The target is a phage tail protein from Enterobacteriaceae, possibly a single domain of it.

Target sequence: MENYYYSPKENIFYPTSIRRLYEQANSWPSECTPVSDAIFEEFSDIPKGKQRIVGKDGMPALIDIPIKE

Starting nanobody, numbered sequentially along the chain: QVQLVESGGGSVQAGGSLRLSCAASGTTSGIFLMGWFRQAPGKEREGVAALDTNSGSTYYADSVKGRFTVSLDNAKNTVYLQMNSLKPEDTALYYCAALVLVPRRPSARDIIVYWGQGTQVTVSA

This is the structural model for those sequences.
């Protein structure tokens, strides 16, 4: 049992432990995928100068934040 | 960081009452929901009652509606669960939970659950 789900629509990680509560409240995301703790840790601790986006495969990805002049 | 300290568990006979308390401390500003979950042996942890800390809206599992009441004392950051008309099937380890929106810069956010240690409730037939 994975500890987190990733919602590409919202770009949010949801703890698996609240799934049943959120389902009963009709608040659990309709499109989400369980992810490993390693994926959660990699993409929740975002390096300086990076931002998290939804990748092409529906999984999280990191890209550079554009430098603004 | 949120710390949750539960109290009020114990043993009662069916039809009895107990009141659980859960005091939150630490960085509590991000909490948007506080509530109670329970886990009986061999069963999955289930949500029992929850309260939205902004709106005051409450949620109850069908199995406890009309018997349990969740409430919040904002001044003390303490959530309560009043349990009336207790049944043997209410026997479980009861956990307080706090849900926090944690920012992940620059604009992403994630939901993190903080748990208490659990307090045992035992209801004898």

Every structure and every effect on binding described here is a computational prediction, not a measurement.

## Step 1: L33M, L99I and I111V

Together, L33M, L99I and I111V leave the nanobody a stronger predicted binder. In CDR1, Leu33 has no stable contact, whereas Met33 lies against the target's Leu21 and Tyr22. In CDR3, Ile99 keeps the contacts with target Ile18 and Tyr22, and Val111 keeps both the backbone hydrogen bond to target Phe13 and the packing against Tyr14 and Pro15. Methionine's longer reach may explain the gain, but no substitution is tested alone. All three are carried forward in the new parent.

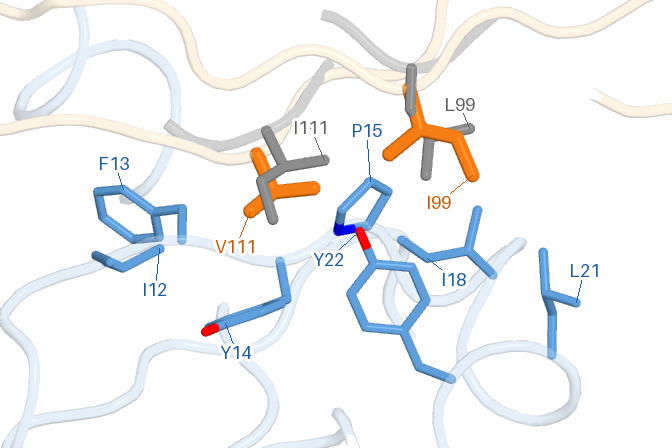
I111V and L99I near target Tyr14, Pro15, Ile18 and Tyr22, with old side chains gray, new ones orange and target residues blue. Only one of the repeated predictions is pictured each time, with dashes for its possible hydrogen bonds; only those that persist from model to model count as bonds in the text.

## Step 2: R109L

R109L appears highly detrimental to predicted binding. Arg109 in CDR3 only grazes the target's Asn11, Ile12, Phe13 and Arg52, while Leu109 forms a backbone hydrogen bond to Arg52. The binder's Trp115 gains contact with target Ser17, and its Tyr59 loses target Gln24. These small changes do not account for so large a loss, and the parent is kept.

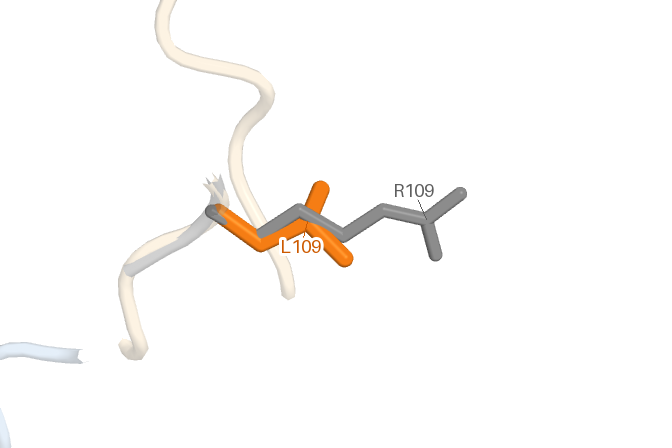
R109L, with no target residue near enough to be drawn.

## Step 3: P106G

Modelled binding after P106G is about the same. Pro106 in CDR3 rests against the target's Gln51 and Ile65, contacts that glycine gives up. The binder's neighboring Arg105 now packs against target Ile46 and hydrogen bonds to the backbone of Ile46 and Pro47, which may compensate. Binder Tyr59 again loses target Gln24, here without evident net cost. The substitution is not adopted.

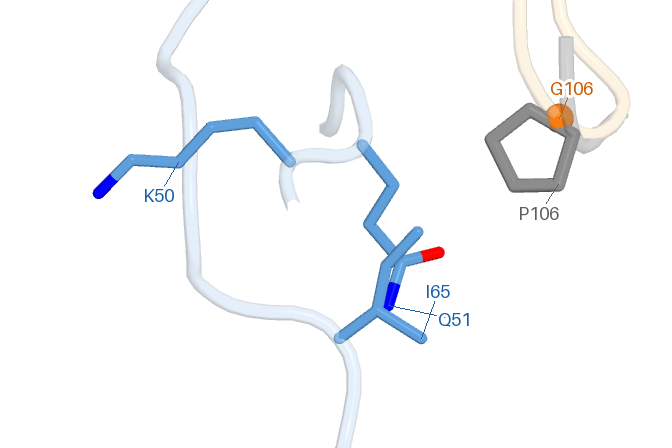
P106G beside target Lys50, Gln51 and Ile65.

## Step 4: Y59I, P106F and V113I

The combination of Y59I, P106F and V113I merits a look because it severely impairs predicted binding. In CDR2, Ile59 retains tyrosine's contacts with target Leu21 and Ala25 but not Gln24. In CDR3, Phe106 still meets target Gln51 and Ile65, Ile113 still meets Pro15, and Arg105 gains packing against Ile46. Losing the broad ring at position 59 may matter, although either larger CDR3 residue could also fit poorly. The parent stays.

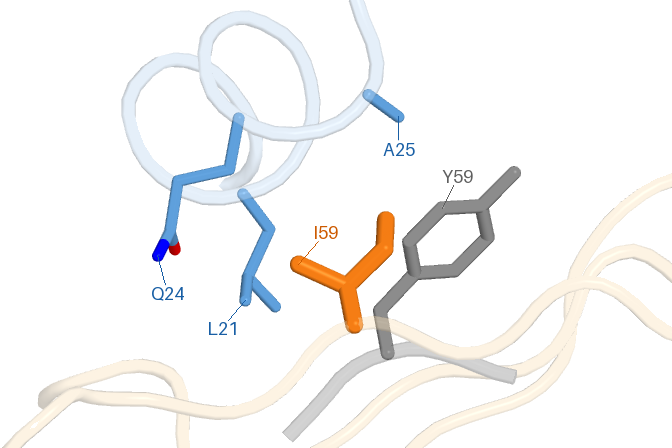
Y59I beside target Leu21, Gln24 and Ala25.

## Step 5: V111Y

V111Y leaves the nanobody a much weaker binder in the prediction, with no reliable docking arrangement. The parent's Val111 pairs its backbone with target Phe13 and sets its side chain against Tyr14 and Pro15. Valine and isoleucine both suit such strand-like pairing, whereas a tyrosine ring is probably too bulky to let the backbones meet. Valine is retained.

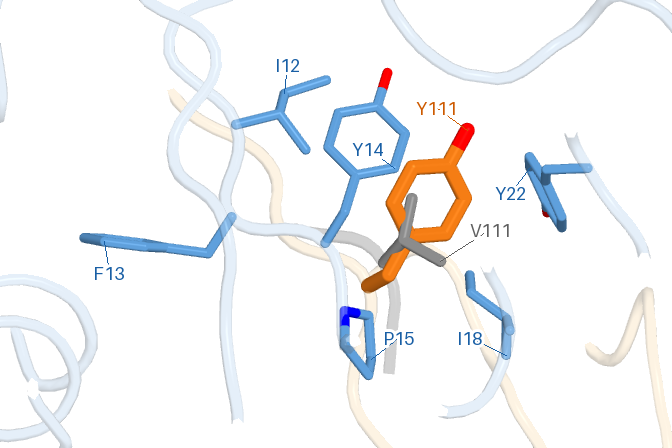
V111Y with target Phe13, Tyr14, Pro15 and Ile18.

## Step 6: D110F

D110F appears very damaging to computed binding, and the variant cannot be placed with confidence. Asp110 in CDR3 forms a salt bridge with the target's Arg52, packs against Phe13 and hydrogen bonds to its backbone. A phenylalanine side chain can supply neither polar interaction and needs more room, which plausibly explains the loss. The parent keeps aspartate.

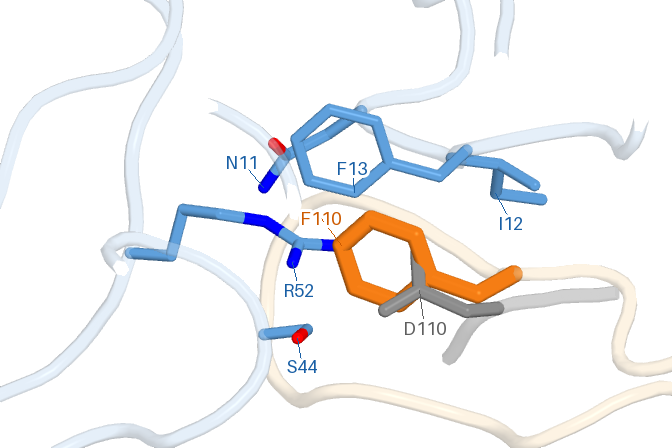
D110F, laid onto the parent's pose, near target Phe13, Ser44 and Arg52.

## Step 7: Y59F, A108V and R109Y

Predicted binding after Y59F, A108V and R109Y is far weaker. Phe59 holds only target Ala25, giving up Leu21 and Gln24. In CDR3, Val108 packs against target Arg52, which alanine only brushes, and Tyr109 remains as peripheral as arginine. The binder also loses the hydrogen bond from Arg104 to target Ser44 and the contact of Ile112 with target Phe40. Since replacing Arg109 is costly by itself, the missing hydroxyl at position 59 cannot be singled out. None is kept.

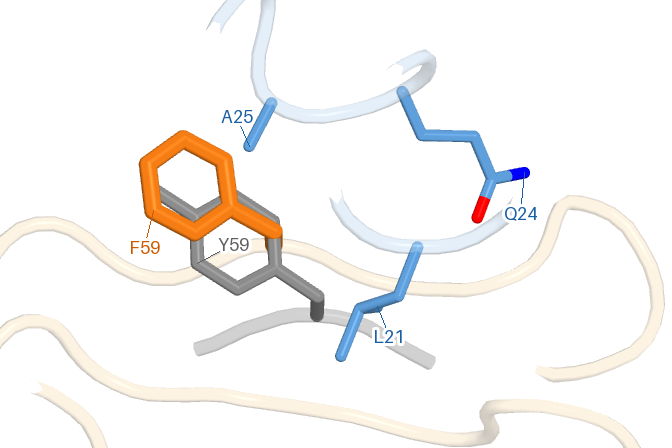
Y59F beside target Leu21, Gln24 and Ala25.

## Step 8: A50V

A50V is of interest because it sharply impairs modelled binding, leaving the complex uncertain. Ala50 in CDR2 touches the target's Leu21, as do the binder's Met33 and Tyr59. In such close quarters, the two extra methyl groups of valine probably crowd either the leucine or the binder's own side chains. Alanine remains.

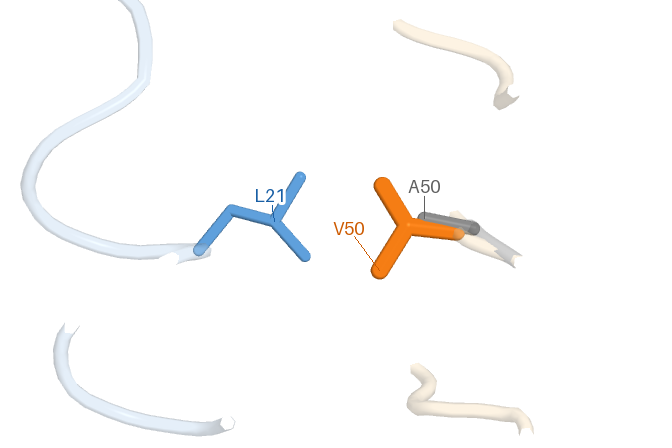
A50V, laid onto the parent's pose, next to target Leu21.

## Step 9: D110N

D110N leaves a far weaker predicted binder, without a dependable bound structure. Asparagine is nearly the size of aspartate and can still hydrogen bond, but it lacks the charge for a salt bridge with target Arg52. Bulk is therefore unlikely to be the whole problem at position 110, and the carboxylate itself seems important. The parent is unchanged.

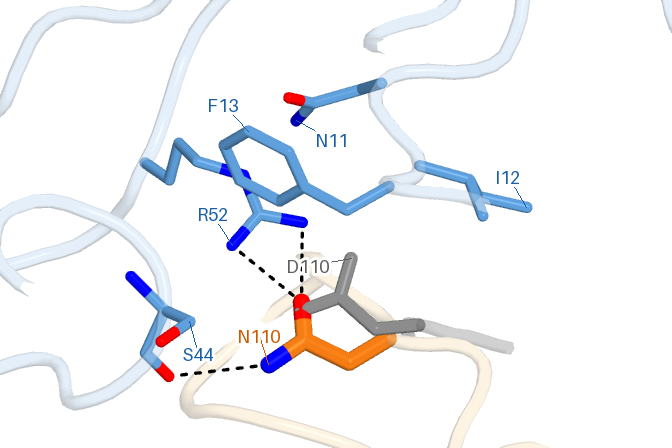
D110N near target Phe13, Ser44 and Arg52.

## Step 10: M33W, R109H and V111F

M33W, R109H and V111F together appear strongly detrimental to predicted binding, and no clear binding mode emerges. Tryptophan replaces a flexible methionine against target Leu21 and Tyr22, histidine replaces the peripheral Arg109, and phenylalanine occupies valine's place against target Tyr14 and Pro15. Phe111 may crowd the interface as Tyr111 seems to, but the three effects cannot be separated. All are discarded.

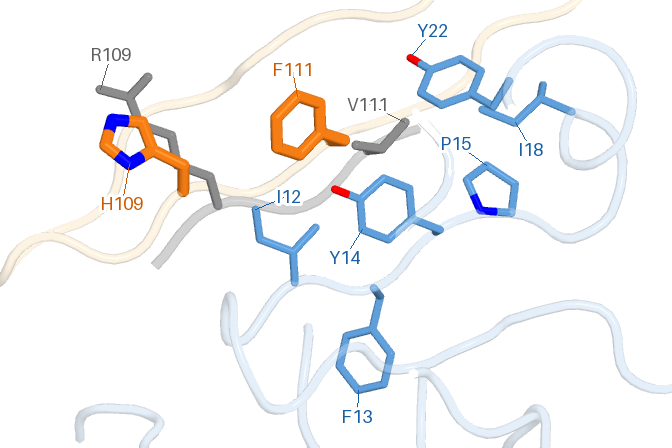
V111F and R109H, laid onto the parent's pose, with target Phe13, Tyr14 and Pro15.

## Step 11: R109H

Computed binding after R109H alone is much weaker, again with no trustworthy placement. This substitution would thus suffice to spoil the previous variant, which says little about Trp33 or Phe111. Arg109 scarcely meets the target, so its contacts do not explain why both leucine and histidine fare badly. It may help shape CDR3 next to Asp110, and it stays in the parent.

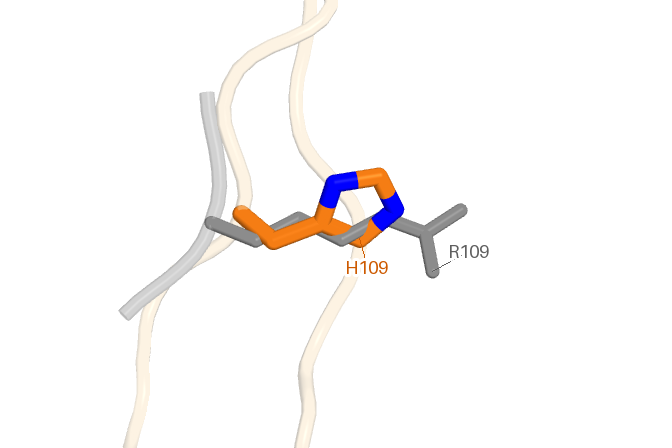
R109H, laid onto the parent's pose, with no target residue in drawing range.

## Step 12: F32H

F32H merits attention because it greatly improves predicted binding. Phe32 in CDR1 packs against the target's Tyr22, whereas His32 hydrogen bonds to it. Histidine keeps a flat ring but adds nitrogens that can donate or accept a hydrogen bond, which likely makes it a better partner for the tyrosine hydroxyl. The gain belongs to this substitution alone, and the variant becomes the parent.

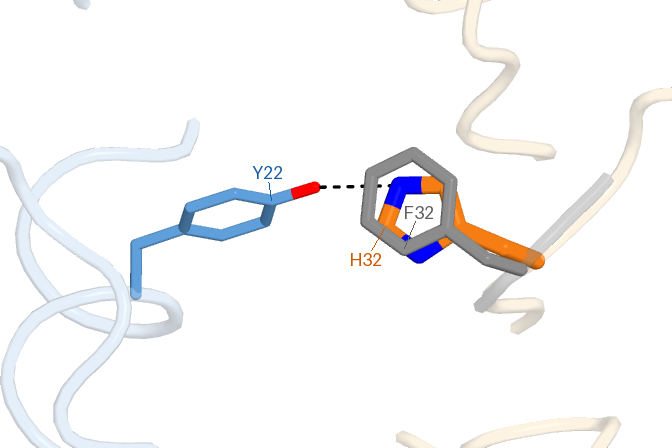
F32H next to target Tyr22.

## Step 13: D110E

D110E leaves the nanobody a much poorer predicted binder, with its position on the target unresolved. Glutamate preserves the charge but carries it one methylene farther out. Taken with D110N, this suggests that engaging both target Arg52 and the Phe13 backbone requires a carboxylate at just the reach of aspartate. Asp110 is retained.

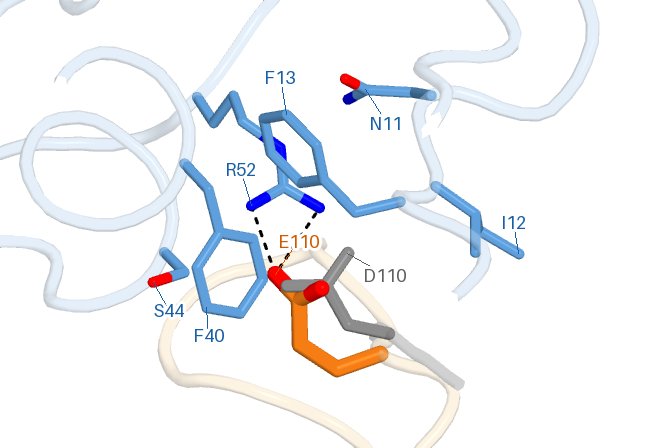
D110E among target Phe13, Phe40, Ser44 and Arg52.

## Step 14: I99E, R105Y and V111T

I99E, R105Y and V111T appear very harmful to modelled binding, yielding no convincing complex. Glutamate puts a charge where Ile99 packs against target Ile18 and Tyr22, and threonine puts a hydroxyl where Val111 meets target Tyr14 and Pro15. The replaced Arg105 only skims target Ile46 and Lys50. Polar groups at two hydrophobic contacts are a likely cause, though none is isolated. The parent stands.

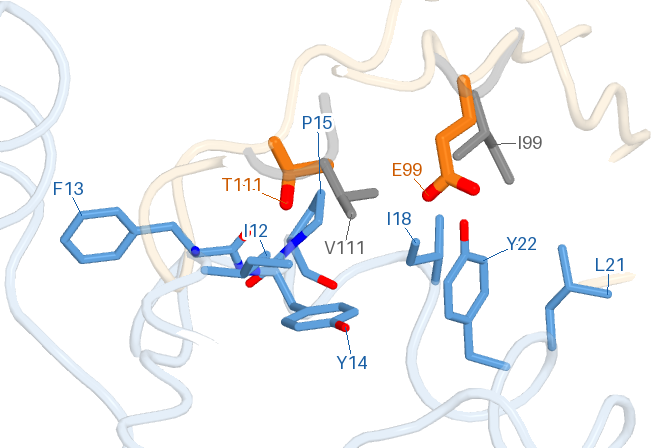
V111T and I99E, laid onto the parent's pose, near target Tyr14, Pro15, Ile18 and Tyr22.

## Step 15: I99N, R105G and V111T

Predicted binding after I99N, R105G and V111T is far weaker, and the docking is again uncertain. Asparagine faces target Ile18 and Tyr22 without a charge, and glycine removes the side chain at position 105, so neither an acid nor an added ring is needed for the loss. Both variants share Thr111, a polar residue at 99 and the removal of Arg105, any of which could be responsible. Nothing is carried forward.

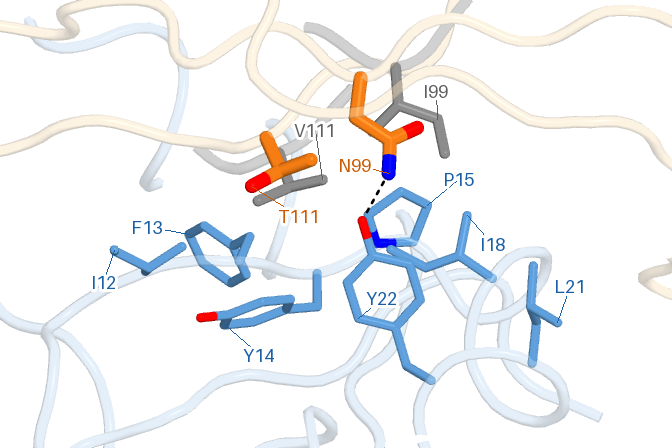
V111T and I99N near target Tyr14, Pro15, Ile18 and Tyr22.

## Step 16: H32F, T53V and V100A

The set H32F, T53V and V100A is informative because it greatly weakens computed binding. Restoring Phe32 trades the hydrogen bond to target Tyr22 for packing. Positions 53 in CDR2 and 100 in CDR3 make no lasting target contact before or after, while binder Arg104 loses its hydrogen bond to target Ser44. The result agrees with step 12, although indirect effects of the other two substitutions remain possible. The parent keeps His32.

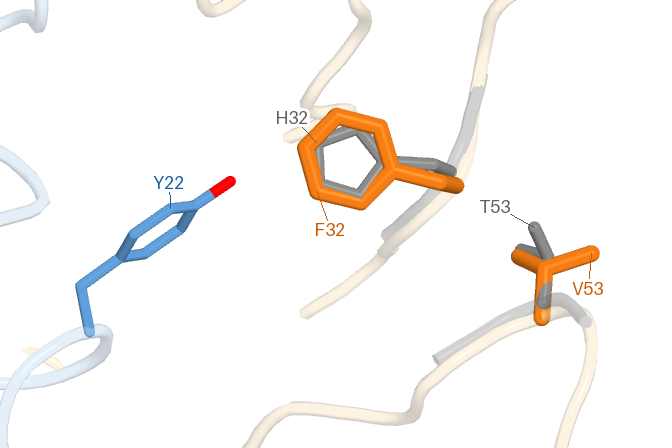
H32F and T53V, with target Tyr22.

## Step 17: R104Y

R104Y leaves a much weaker binder by prediction, with no credible bound arrangement. Arg104 in CDR3 lies against the target's Ser44 and hydrogen bonds to its backbone. A rigid tyrosine probably cannot reproduce the way arginine's long, flexible chain delivers a hydrogen bond donor there. Arginine stays.

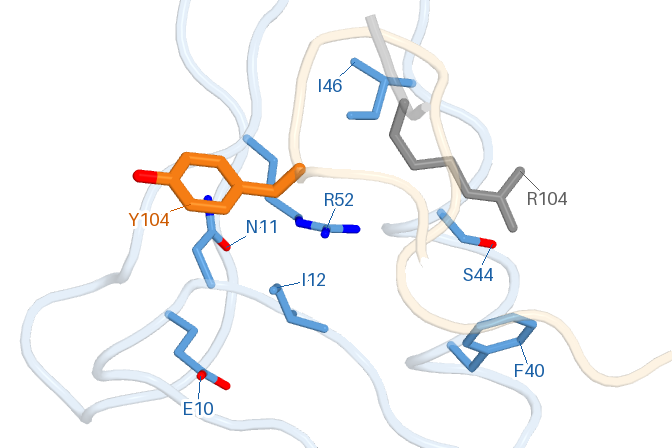
R104Y, laid onto the parent's pose, near target Phe40, Ser44, Ile46 and Arg52.

## Step 18: Y59A

Y59A appears severely detrimental to predicted binding. Alanine reaches only target Ala25, losing Leu21 and Gln24, and the backbone of binder Tyr60 no longer hydrogen bonds to Gln24. Binder Met33 shifts from target Leu21 to Tyr22, while framework Phe37 picks up Leu21. Tyrosine thus seems to cover this helical surface and steady its neighbors, consistent with the reduced contacts of Ile59 and Phe59. It is retained.

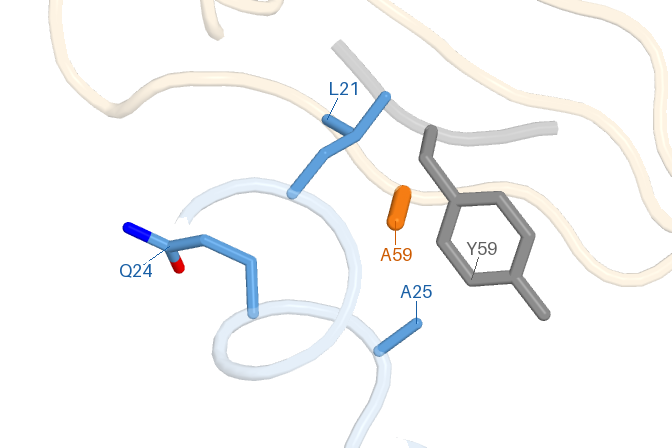
Y59A beside target Leu21, Gln24 and Ala25.

## Step 19: D110T, V111I and I112Y

Modelled binding after D110T, V111I and I112Y is far weaker. Thr110 abandons target Phe13 and Arg52, instead packing against Phe40 and Ser44 and hydrogen bonding to the Ser44 backbone. Ile111 touches target Ile12, Tyr14 and Pro15 but lacks the backbone bond to Phe13, and Tyr112 gives up Phe40 and merely brushes Ser44.

The binder's Ser107 gains target Gln51 and Arg52, and its Phe37 gains Leu21, but Tyr59 loses Leu21, and Tyr60 and Arg104 lose their hydrogen bonds. CDR3 appears to have slipped. Isoleucine works at 111 in the starting design, so the loss of Asp110 is a likelier cause, with Tyr112 possibly contributing. The parent is kept.

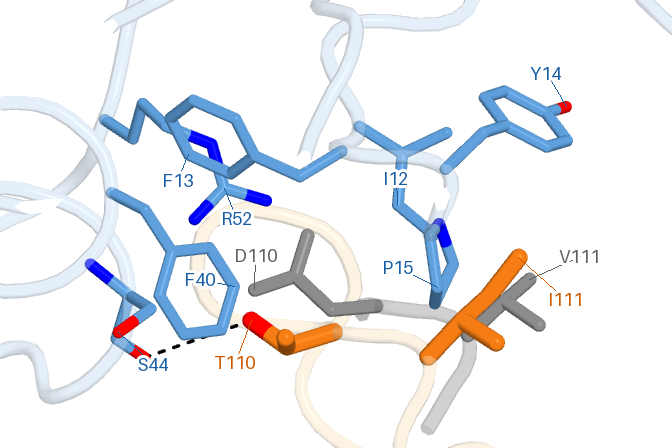
V111I and D110T among target Phe13, Tyr14, Pro15, Phe40, Ser44 and Arg52.

## The resulting design

The best design is that of step 12, carrying F32H, L33M, L99I and I111V. It is predicted to bind far better than the starting nanobody, through a confidently modelled interface.

Final sequence: QVQLVESGGGSVQAGGSLRLSCAASGTTSGIHMMGWFRQAPGKEREGVAALDTNSGSTYYADSVKGRFTVSLDNAKNTVYLQMNSLKPEDTALYYCAAIVLVPRRPSARDVIVYWGQGTQVTVSA

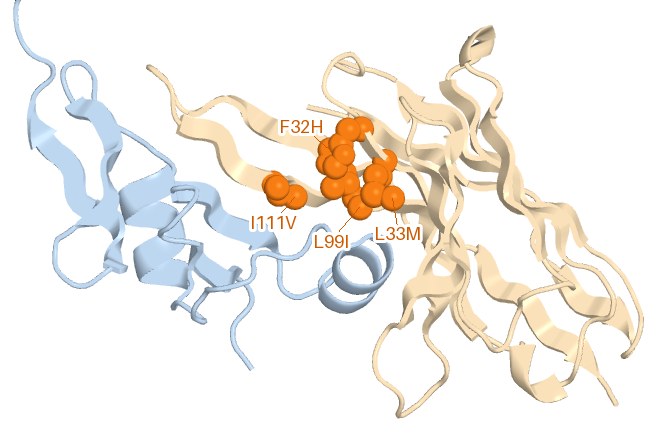
The final complex, with the target pale blue, the binder pale orange and side chains that differ from the start as orange spheres.

Along the target strand containing Phe13, the predictions favor aspartate at binder position 110, within reach of target Arg52, followed by a compact, branched hydrophobic residue at 111 that allows backbone pairing. Binder Ile112 and Val113 extend the packing to target Phe40, Pro15 and Ile18, and Trp115 meets Ser17. Arginine is favored at 104, to bond with target Ser44, and at 109, despite its slight contact. Position 106 tolerates glycine as well as proline.

Around target Leu21 and Tyr22, the predictions favor a hydrogen-bonding histidine at binder position 32, a small alanine at 50 and a broad tyrosine at 59. Hydrophobic Met33 and Ile99 also suit this patch, though they are supported only in combination. The predictions argue against changing the charge or length of Asp110, replacing either arginine, adding bulk at 50 or 111 and trimming Tyr59, and, less certainly, against polar side chains at 99 and 111.